# Side-chain replacements in an antibody Fv against an HPt domain

The binder covers a mostly helical surface of a histidine-containing phosphotransfer (HPt) domain-containing protein from an unclassified Mucilaginibacter. Nonpolar side chains on this surface lie among charged and polar ones. All structures and effects on binding described here are computed, and none has been tested experimentally.

Target sequence: MNANKPYDLTTIYAISDNNPEFLEKLLLVFTDAVSADIISLKAAANDNNWPEVGQLAHKIKPSLSHFGITSLTDVIRGLEHNSGTDSAYLKAMVNQLDNVMGNVLMGLKEEFPAVFK

Starting Fv: VH: DVQLQESGPSLVKPSQTLSLTCSVTGDSVSKRLWSWIRKFPGNRLEYMGYVMKDGETNYNPSLKSRISITRDTSKNQYYLDLNSVTTEDTATYYCANRGRGYWGQGTLVTVSA VL: DIVLTQSPATLSVTPGNSVSLSCRASQSVLGFLHWYQQKSHESPRLLIKAADLRASGIPSRFSGSGSGTDFTLSINSVETEDFGMYFCQQFHEDPWTFGGGTKLEIK

Predicted starting complex, target first:
């Protein structure tokens, strides 16, 4: 386990069973889907559409678990269940999600440069 | 070559514990994720749970109060215990590597008085 | 739990013709969906990994497509050894779940 990485691929390696093609597919499907959903989530937050932010956070949550992105556990749950939370606080949580995911995507590209060209 | 083989009783009485063994050859139980899956009459498949490399488990919530999956790395085996069975637990039980798509041959367990 | 609905339940086909089998998820599973084949008295055999990757040793007449909630397994020019049950399985969210299956049988 690498304590300095913003992700933990233990589950993903177990699923792919050291098959490089399968691992590549999992990495690409995850990053493509999560990147698109974060773009939509940021747009919804800019429109103060907090119900849609919650739906998108719910959609993203299983992928964060599979990729071991544990620093976002409370952030994603708070965005998912956002009723009664101050909008400025929610926008700060969206920024935190975006920043951490940017670091995750950059780290994956550095670790798997042949996959992310 | 990796091979998985289920063993255990083919007949279990209601309220008893169903206990099965999966013997693994060609790979180490300590190095992979190993699961139990069952197929009911009528072809419905249910993923029961798995044991992780560190011995921790993840169970289907529908079975959580009744299921235990354990392993013995010195024998290269892992096990299923399903408590308080009923006739609705009659199924073919498979051991399988989680994610690799390799399954044992399956063993039919009938729960009947 | 994510429910996978397979249709049709039974598909009758003359060998040599092509078929498509449908699997629909109750919520998005992204591309994290496997297809299995199970013939009588055999263990399930992995056909397609992650929606569209053929498993090792699977003939090119099998292909998969789809993402999100709608997935298709296609079999071009069905052969007699292809008859049996076909299951989809999602691995996006625990517990992993299976579809109810499609039986492919000779017309």
């Amino acid at each position: 386990m690498n304590a300095n990485k913003p992700y933990d691929l233990t589950t993903i390696y177990a699923i792919s069973d050291n098959n490089p093609e399968f691992l590549e597919k999992l990495l690409l499907v995850f990053t493509d889907a999560v990147s698109a959903d974060i773009i939509s989530l940021k747009a919804a937050a800019n429109d103060n559409n907090w119900p849609e932010v919650g739906q998108l956070a719910h959609k993203i949550k299983p992928s964060l678990s599979h990729f071991g992105i544990t620093s976002l556990t409370d952030v994603i749950r708070g965005l998912e269940h956002n009723s009664g939370t101050d909008s400025a606080y929610l926008k700060a949580m969206v920024n935190q999600l975006d920043n951490v995911m940017g670091n995750v995507l950059m780290g994956l590209k550095e670790e798997f440069p042949a996959v992310f060209k | 070559d990796v091979q998985l083989q289920e063993s255990g009783p083919s007949l279990v009485k209601p309220s008893q514990t169903l206990s099965l063994t999966c013997s693994v050859t060609g790979d180490s139980v300590s190095k992979r994720l190993w699961s139990w899956i069952r197929k009911f009459p009528g072809n419905r498949l249910e993923y029961m749970g798995y044991v992780m490399k560190d011995g921790e488990t993840n169970y289907n919530p529908s079975l959580k109060s009744r299921i235990s999956i354990t392993r013995d790395t010195s024998k290269n085996q892992y096990y299923l215990d399903l408590n308080s069975v009923t006739t609705e637990d009659t199924a073919t039980y498979y051991c399988a590597n989680r994610g690799r798509g390799y399954w044992g041959q399956g063993t039919l367990v009938t729960v009947s008085a | 739990d994510i429910v996978l609905t397979q249709s049709p339940a039974t598909l009758s086909v003359t060998p040599g013709n092509s078929v498509s089998l449908s699997c629909r998820a109750s919520q998005s599973v992204l591309g994290f969906l496997h297809w299995y084949q199970q013939k009588s008295h055999e263990s399930p055999r992995l056909l397609i990994k992650a929606a569209d990757l053929r498993a090792s040793g699977i003939p090119s007449r099998f292909s998969g497509s789809g993402s999100g909630t709608d997935f298709t397994l296609s079999i071009n020019s069905v052969e007699t050894e292809d008859f049996g049950m076909y299951f989809c399985q999602q691995f996006h969210e625990d517990p992993w779940t299976f579809g109810g299956g499609t039986k492919l049988e000779i017309k």

Numbering is sequential along each chain. Binder residues are marked VH or VL, and unmarked residues belong to the target. At the start, VL lies over I15, the helix spanning E21 to A33, and P62 and H66. VH L33 meets A14, while VH R32 and VH R100 form salt bridges with the loop residue D17. Each round modifies the template, meaning the best design so far.

## Round 1: VL G31L

VL G31L is predicted to bind more weakly than the template. The CDR-L1 glycine only grazes V29, and with leucine the complex cannot be modelled reliably. A large branched side chain may not fit this close to the helix.

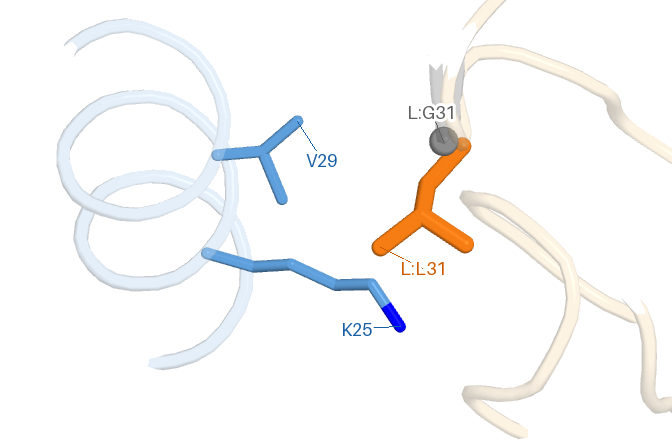
VL G31L near target K25 and V29, with the old side chain gray, the new one orange and target residues blue. These views use one predicted model apiece and draw its polar contacts as dashes; some don't hold up in repeat predictions, and the text doesn't count them.

## Round 2: VL L53F+F91L

In the VL L53F+F91L variant, predicted recognition of the target is poorer. In the template, VL L53 in CDR-L2 rests on E21, F22 and K25, and VL F91 in CDR-L3 sits against I15, F22 and L26. The variant has no dependable placement. Both sites stay hydrophobic but change shape, and either could be responsible.

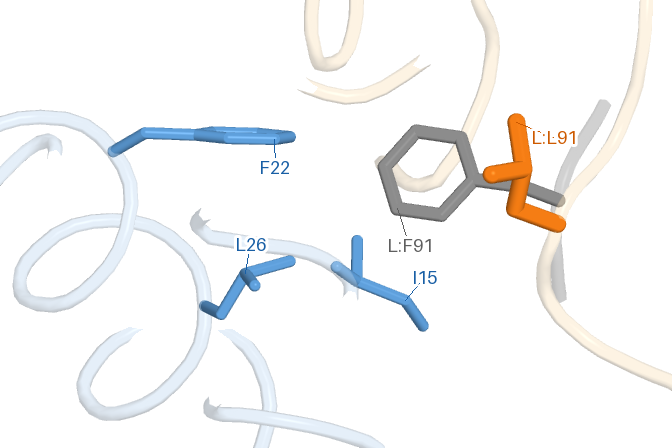
VL F91L with target I15, F22 and L26.

## Round 3: VL F32L+D52E

Adding VL F32L+D52E should leave binding about the same. The leucine in CDR-L1 keeps the phenylalanine's contact with V29 but no longer reaches L26. The glutamate in CDR-L2 preserves the salt bridge to K25 and also packs against it, while VH M52 gains T10 and T11. These gains and losses may cancel, and the template is retained.

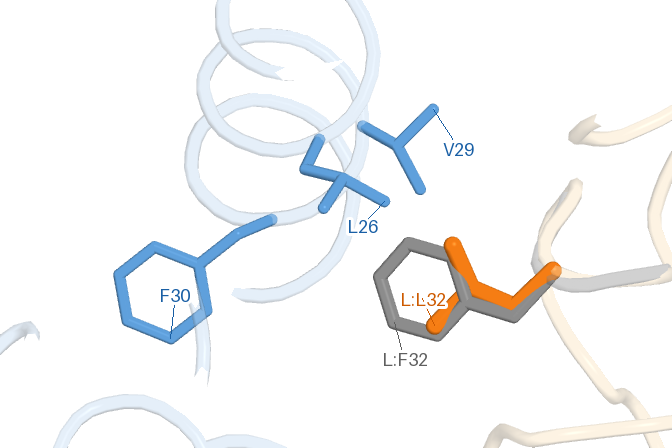
VL F32L with target L26, V29 and F30.

## Round 4: VL D52Q+H92D

For binding to the target, VL D52Q+H92D is predicted to be detrimental. Glutamine removes the charge that pairs with K25. Aspartate replaces a CDR-L3 histidine that leans on P62 and makes a backbone hydrogen bond with H66. The modelled complex is uncertain, and the two effects cannot be separated.

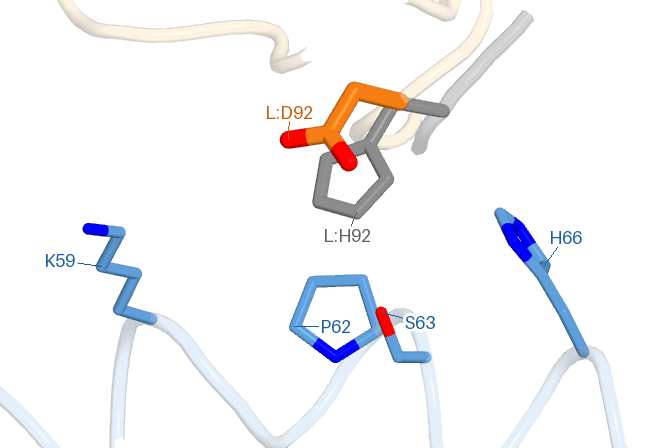
VL H92D with target K59, P62, S63 and H66.

## Round 5: VL F32W+F91I

Against the template, VL F32W+F91I gives weaker computed binding. One replacement enlarges the ring over L26 and V29, and the other removes the ring against I15, F22 and L26. No clear binding geometry emerges. Crowding at the first site or poorer filling at the second could explain this.

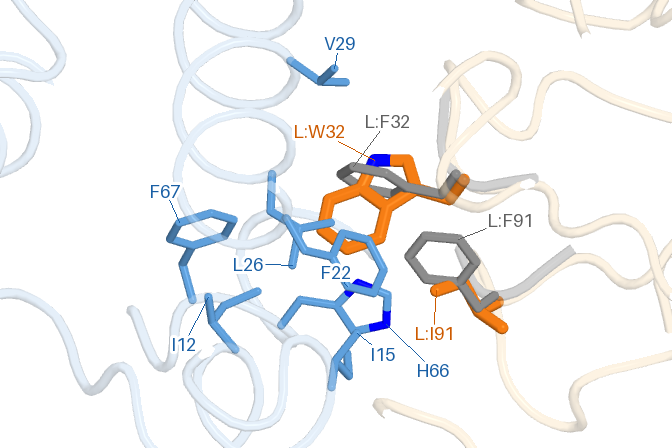
VL F32W+F91I among target I15, F22, L26, V29 and H66.

## Round 6: VL F91N

With VL F91N, the target is expected to be recognized less well. The variant cannot be placed with confidence. Asparagine is small and polar, so it probably covers I15, F22 and L26 poorly and finds no hydrogen-bond partner among their side chains.

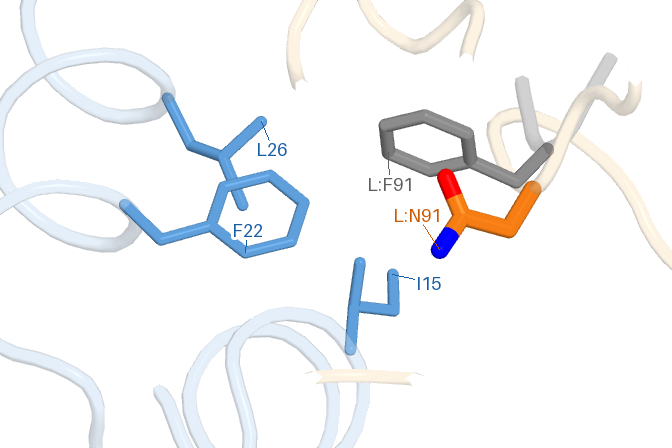
VL F91N facing target I15, F22 and L26.

## Round 7: VL K49P+W96Y

Introducing VL K49P+W96Y should weaken binding. The framework lysine lies against F22, and the CDR-L3 tryptophan against I15. Proline constrains the backbone and tyrosine offers a smaller ring, but without a reliable model of the complex, neither can be singled out.

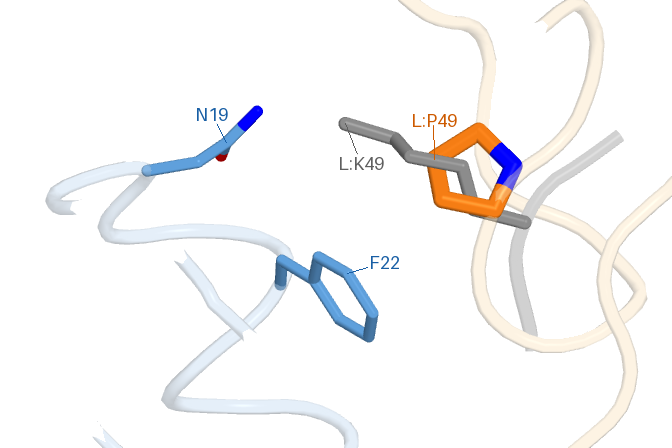
VL K49P near target N19 and F22.

## Round 8: VL F91R

VL F91R is computed to be detrimental to binding, and its orientation on the target is unresolved. Arginine brings a charge to the nonpolar patch of I15, F22 and L26. Taken with asparagine, this suggests that the site prefers an uncharged, hydrophobic side chain such as the original phenylalanine.

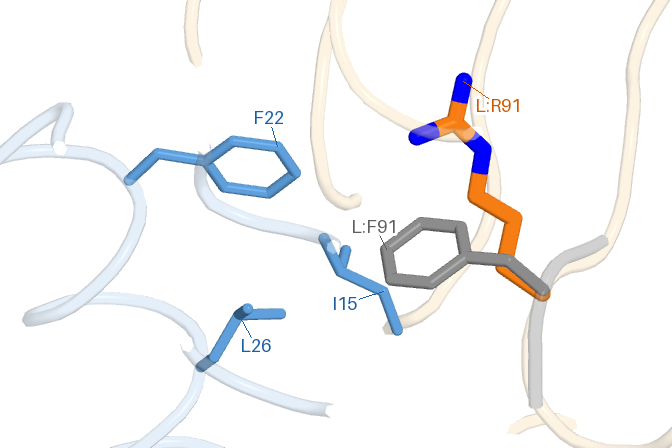
VL F91R laid onto the template's pose, with target I15, F22 and L26.

## Round 9: VL E93D

VL E93D is predicted to bind more strongly than the template. The CDR-L3 glutamate only brushes P62 and H66, whereas aspartate packs against P62. Elsewhere, VL Q27 gains a hydrogen bond to H58, VL S28 meets K59 and VH M52 meets T10, although VL A50 loses F22. Shortening the side chain while keeping its charge may let the loop settle closer. This variant becomes the template.

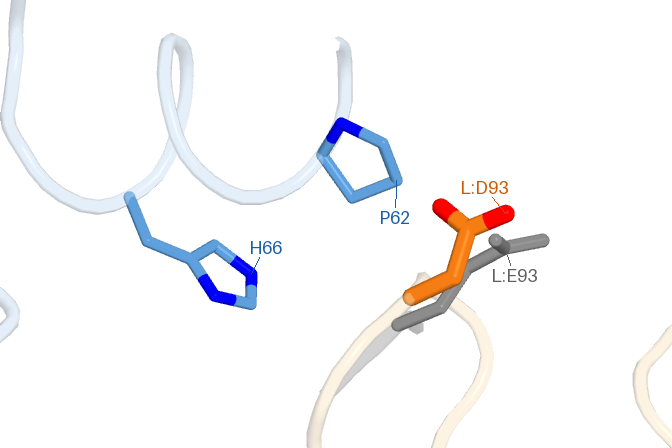
VL E93D beside target P62 and H66.

## Round 10: VL L53F

In the VL L53F variant, predicted recognition is far poorer. The leucine contacts E21 and F22 in this template, and phenylalanine leaves no trustworthy pose. The rigid ring may be too bulky here. It could also have contributed in round 2, so that result says little about VL F91L.

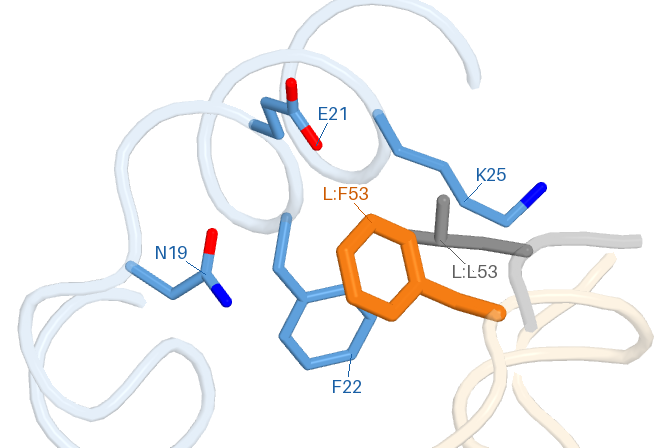
VL L53F with target N19, E21, F22 and K25.

## Round 11: VL D52N

Adding VL D52N should make binding much weaker. Asparagine is close to aspartate in size but cannot form the salt bridge with K25, and the variant's placement becomes uncertain. Charge appears to matter more than length, consistent with the paired replacements containing glutamate and glutamine.

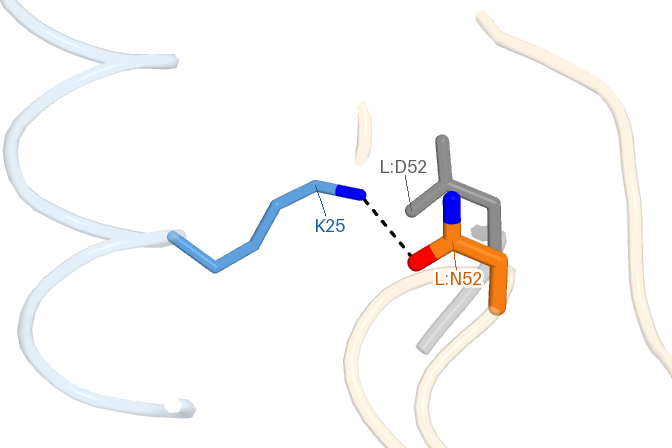
VL D52N opposite target K25.

## Round 12: VL A50S

For binding, VL A50S is predicted to be strongly detrimental. The CDR-L2 alanine sits against K25, and serine yields no convincing complex. Burying a hydroxyl near F22 and L26 may be costly, though the contacts alone do not explain so large an effect.

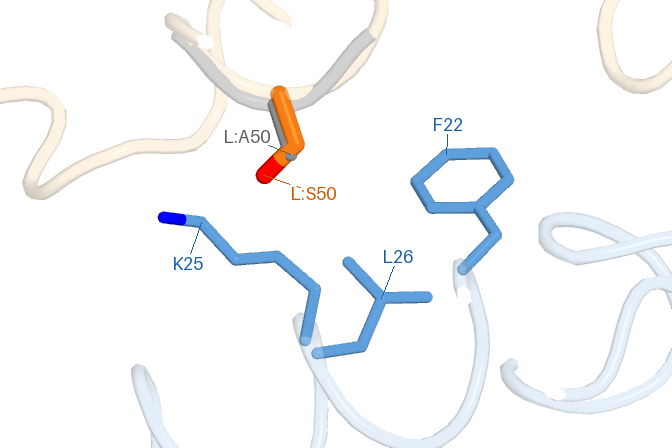
VL A50S near target F22, K25 and L26.

## Round 13: VH G99D

Compared with the template, VH G99D gives far weaker modelled binding. The CDR-H3 glycine skims I15 and D17, while aspartate makes only marginal contact with I15 and F22. VL H92 also loses the hydrogen bond it makes to the K59 backbone in this template. The new carboxylate may be repelled by D17 and poorly suited to its nonpolar neighbors.

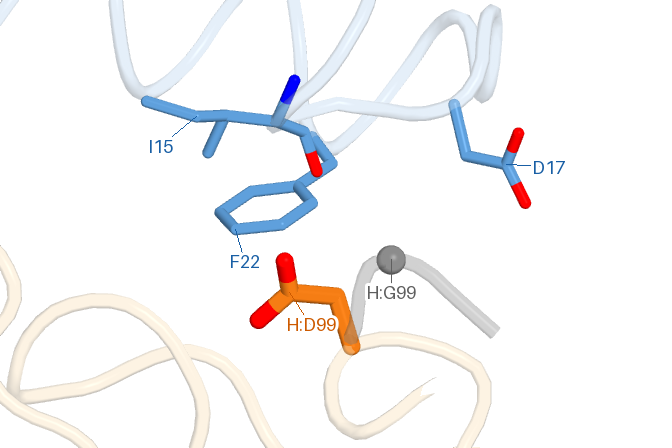
VH G99D with target I15, D17 and F22.

## Round 14: VL L53N

With VL L53N, computed recognition of the target is much poorer. An amide replaces the leucine against E21 and F22, and no reliable arrangement is found. Since phenylalanine also fares badly, the site seems to need both leucine's shape and its nonpolar character.

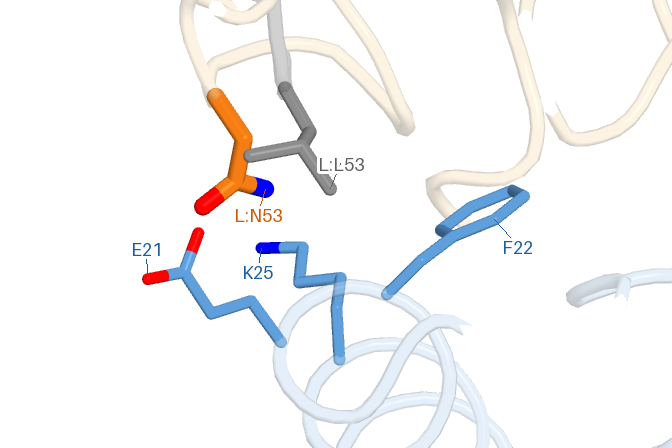
VL L53N with target E21, F22 and K25.

## Round 15: VL K49P

Introducing VL K49P alone should greatly weaken binding. Proline removes the long side chain that lies on F22 and may distort the framework leading into CDR-L2. The pose is again doubtful, leaving these explanations unresolved. This replacement might account for round 7 without any contribution from VL W96Y.

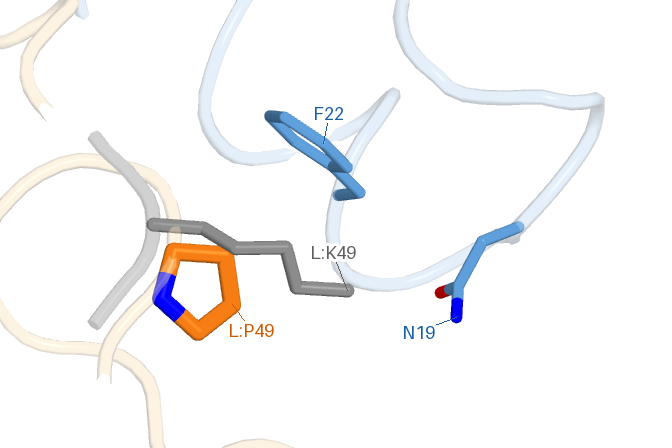
VL K49P beside target N19 and F22.

## Round 16: VL F32Y+H92Y

VL F32Y+H92Y is predicted to be beneficial for binding. VL Y32 keeps L26 and V29 and also reaches H66. VL Y92 retains the histidine's contact with P62 and its hydrogen bond to the K59 backbone. It adds a hydrogen bond to S63, along with packing and a backbone hydrogen bond to H66.

Nearby, VL L30 gains V29, VL L53 regains K25, and VL A50 shifts from K25 to F22. Tyrosine's ring and hydroxyl plausibly suit this partly polar surface, but neither replacement is tested alone. Both enter the template.

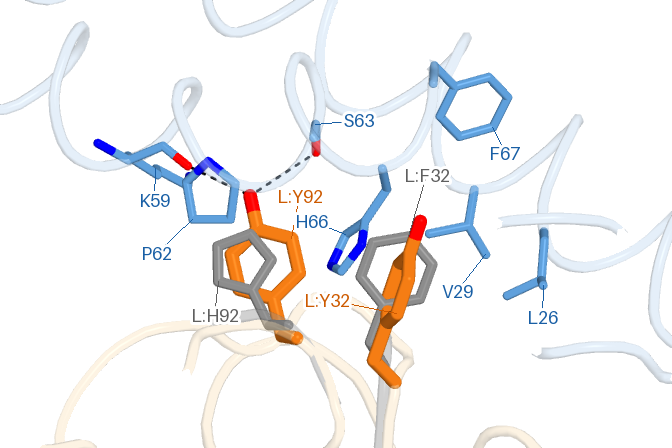
VL F32Y+H92Y with target L26, V29, K59, P62, S63 and H66.

## Round 17: VL G31A

Relative to the template, VL G31A gives stronger predicted binding. Glycine grazes V29, and alanine lightly touches both K25 and V29, too small a change to explain the gain clearly. A methyl group may steady CDR-L1 or fill a gap too narrow for the leucine tried on the starting design. The replacement is kept.

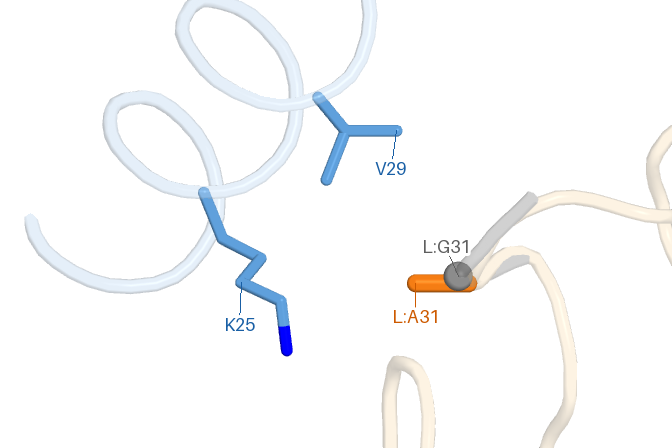
VL G31A near target K25 and V29.

## The resulting design and the target's preferences

The best design overall carries VL G31A+F32Y+H92Y+E93D. It is predicted to bind far better than the starting Fv, with a confidently modelled interface.

Final Fv: VH: DVQLQESGPSLVKPSQTLSLTCSVTGDSVSKRLWSWIRKFPGNRLEYMGYVMKDGETNYNPSLKSRISITRDTSKNQYYLDLNSVTTEDTATYYCANRGRGYWGQGTLVTVSA VL: DIVLTQSPATLSVTPGNSVSLSCRASQSVLAYLHWYQQKSHESPRLLIKAADLRASGIPSRFSGSGSGTDFTLSINSVETEDFGMYFCQQFYDDPWTFGGGTKLEIK

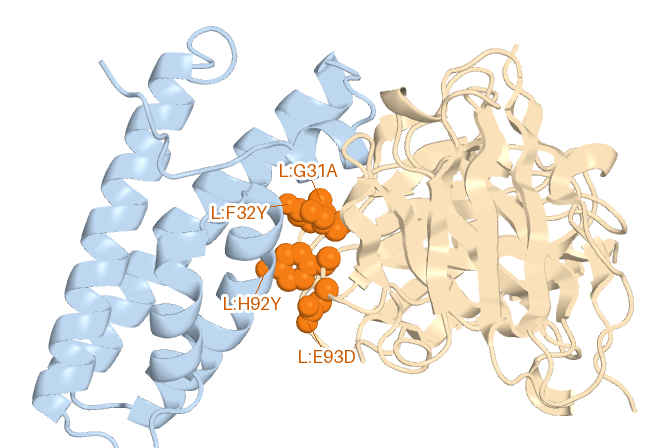
The whole final complex, with the target pale blue, the binder pale orange and side chains that differ from the start as orange spheres.

The predictions favor close nonpolar packing around I15 and F22, with phenylalanine at VL 91, leucine at VL 53, alanine at VL 50 and the lysine retained at VL 49. They also favor an acidic side chain at VL 52 opposite K25. The arginines at VH 32 and VH 100 pair with D17 in both the starting and final models, although neither is varied.

Toward K59, P62, S63 and H66, the preferred combination is tyrosine at both VL 32 and VL 92, with the short aspartate at VL 93. Beside V29, VL 31 appears best served by alanine.

The models argue against bulky replacements at VL 31 or VL 53, polar ones at VL 50, VL 53 or VL 91, loss of the charge at VL 52, proline at VL 49, and an acid at VH 99 next to the target's D17.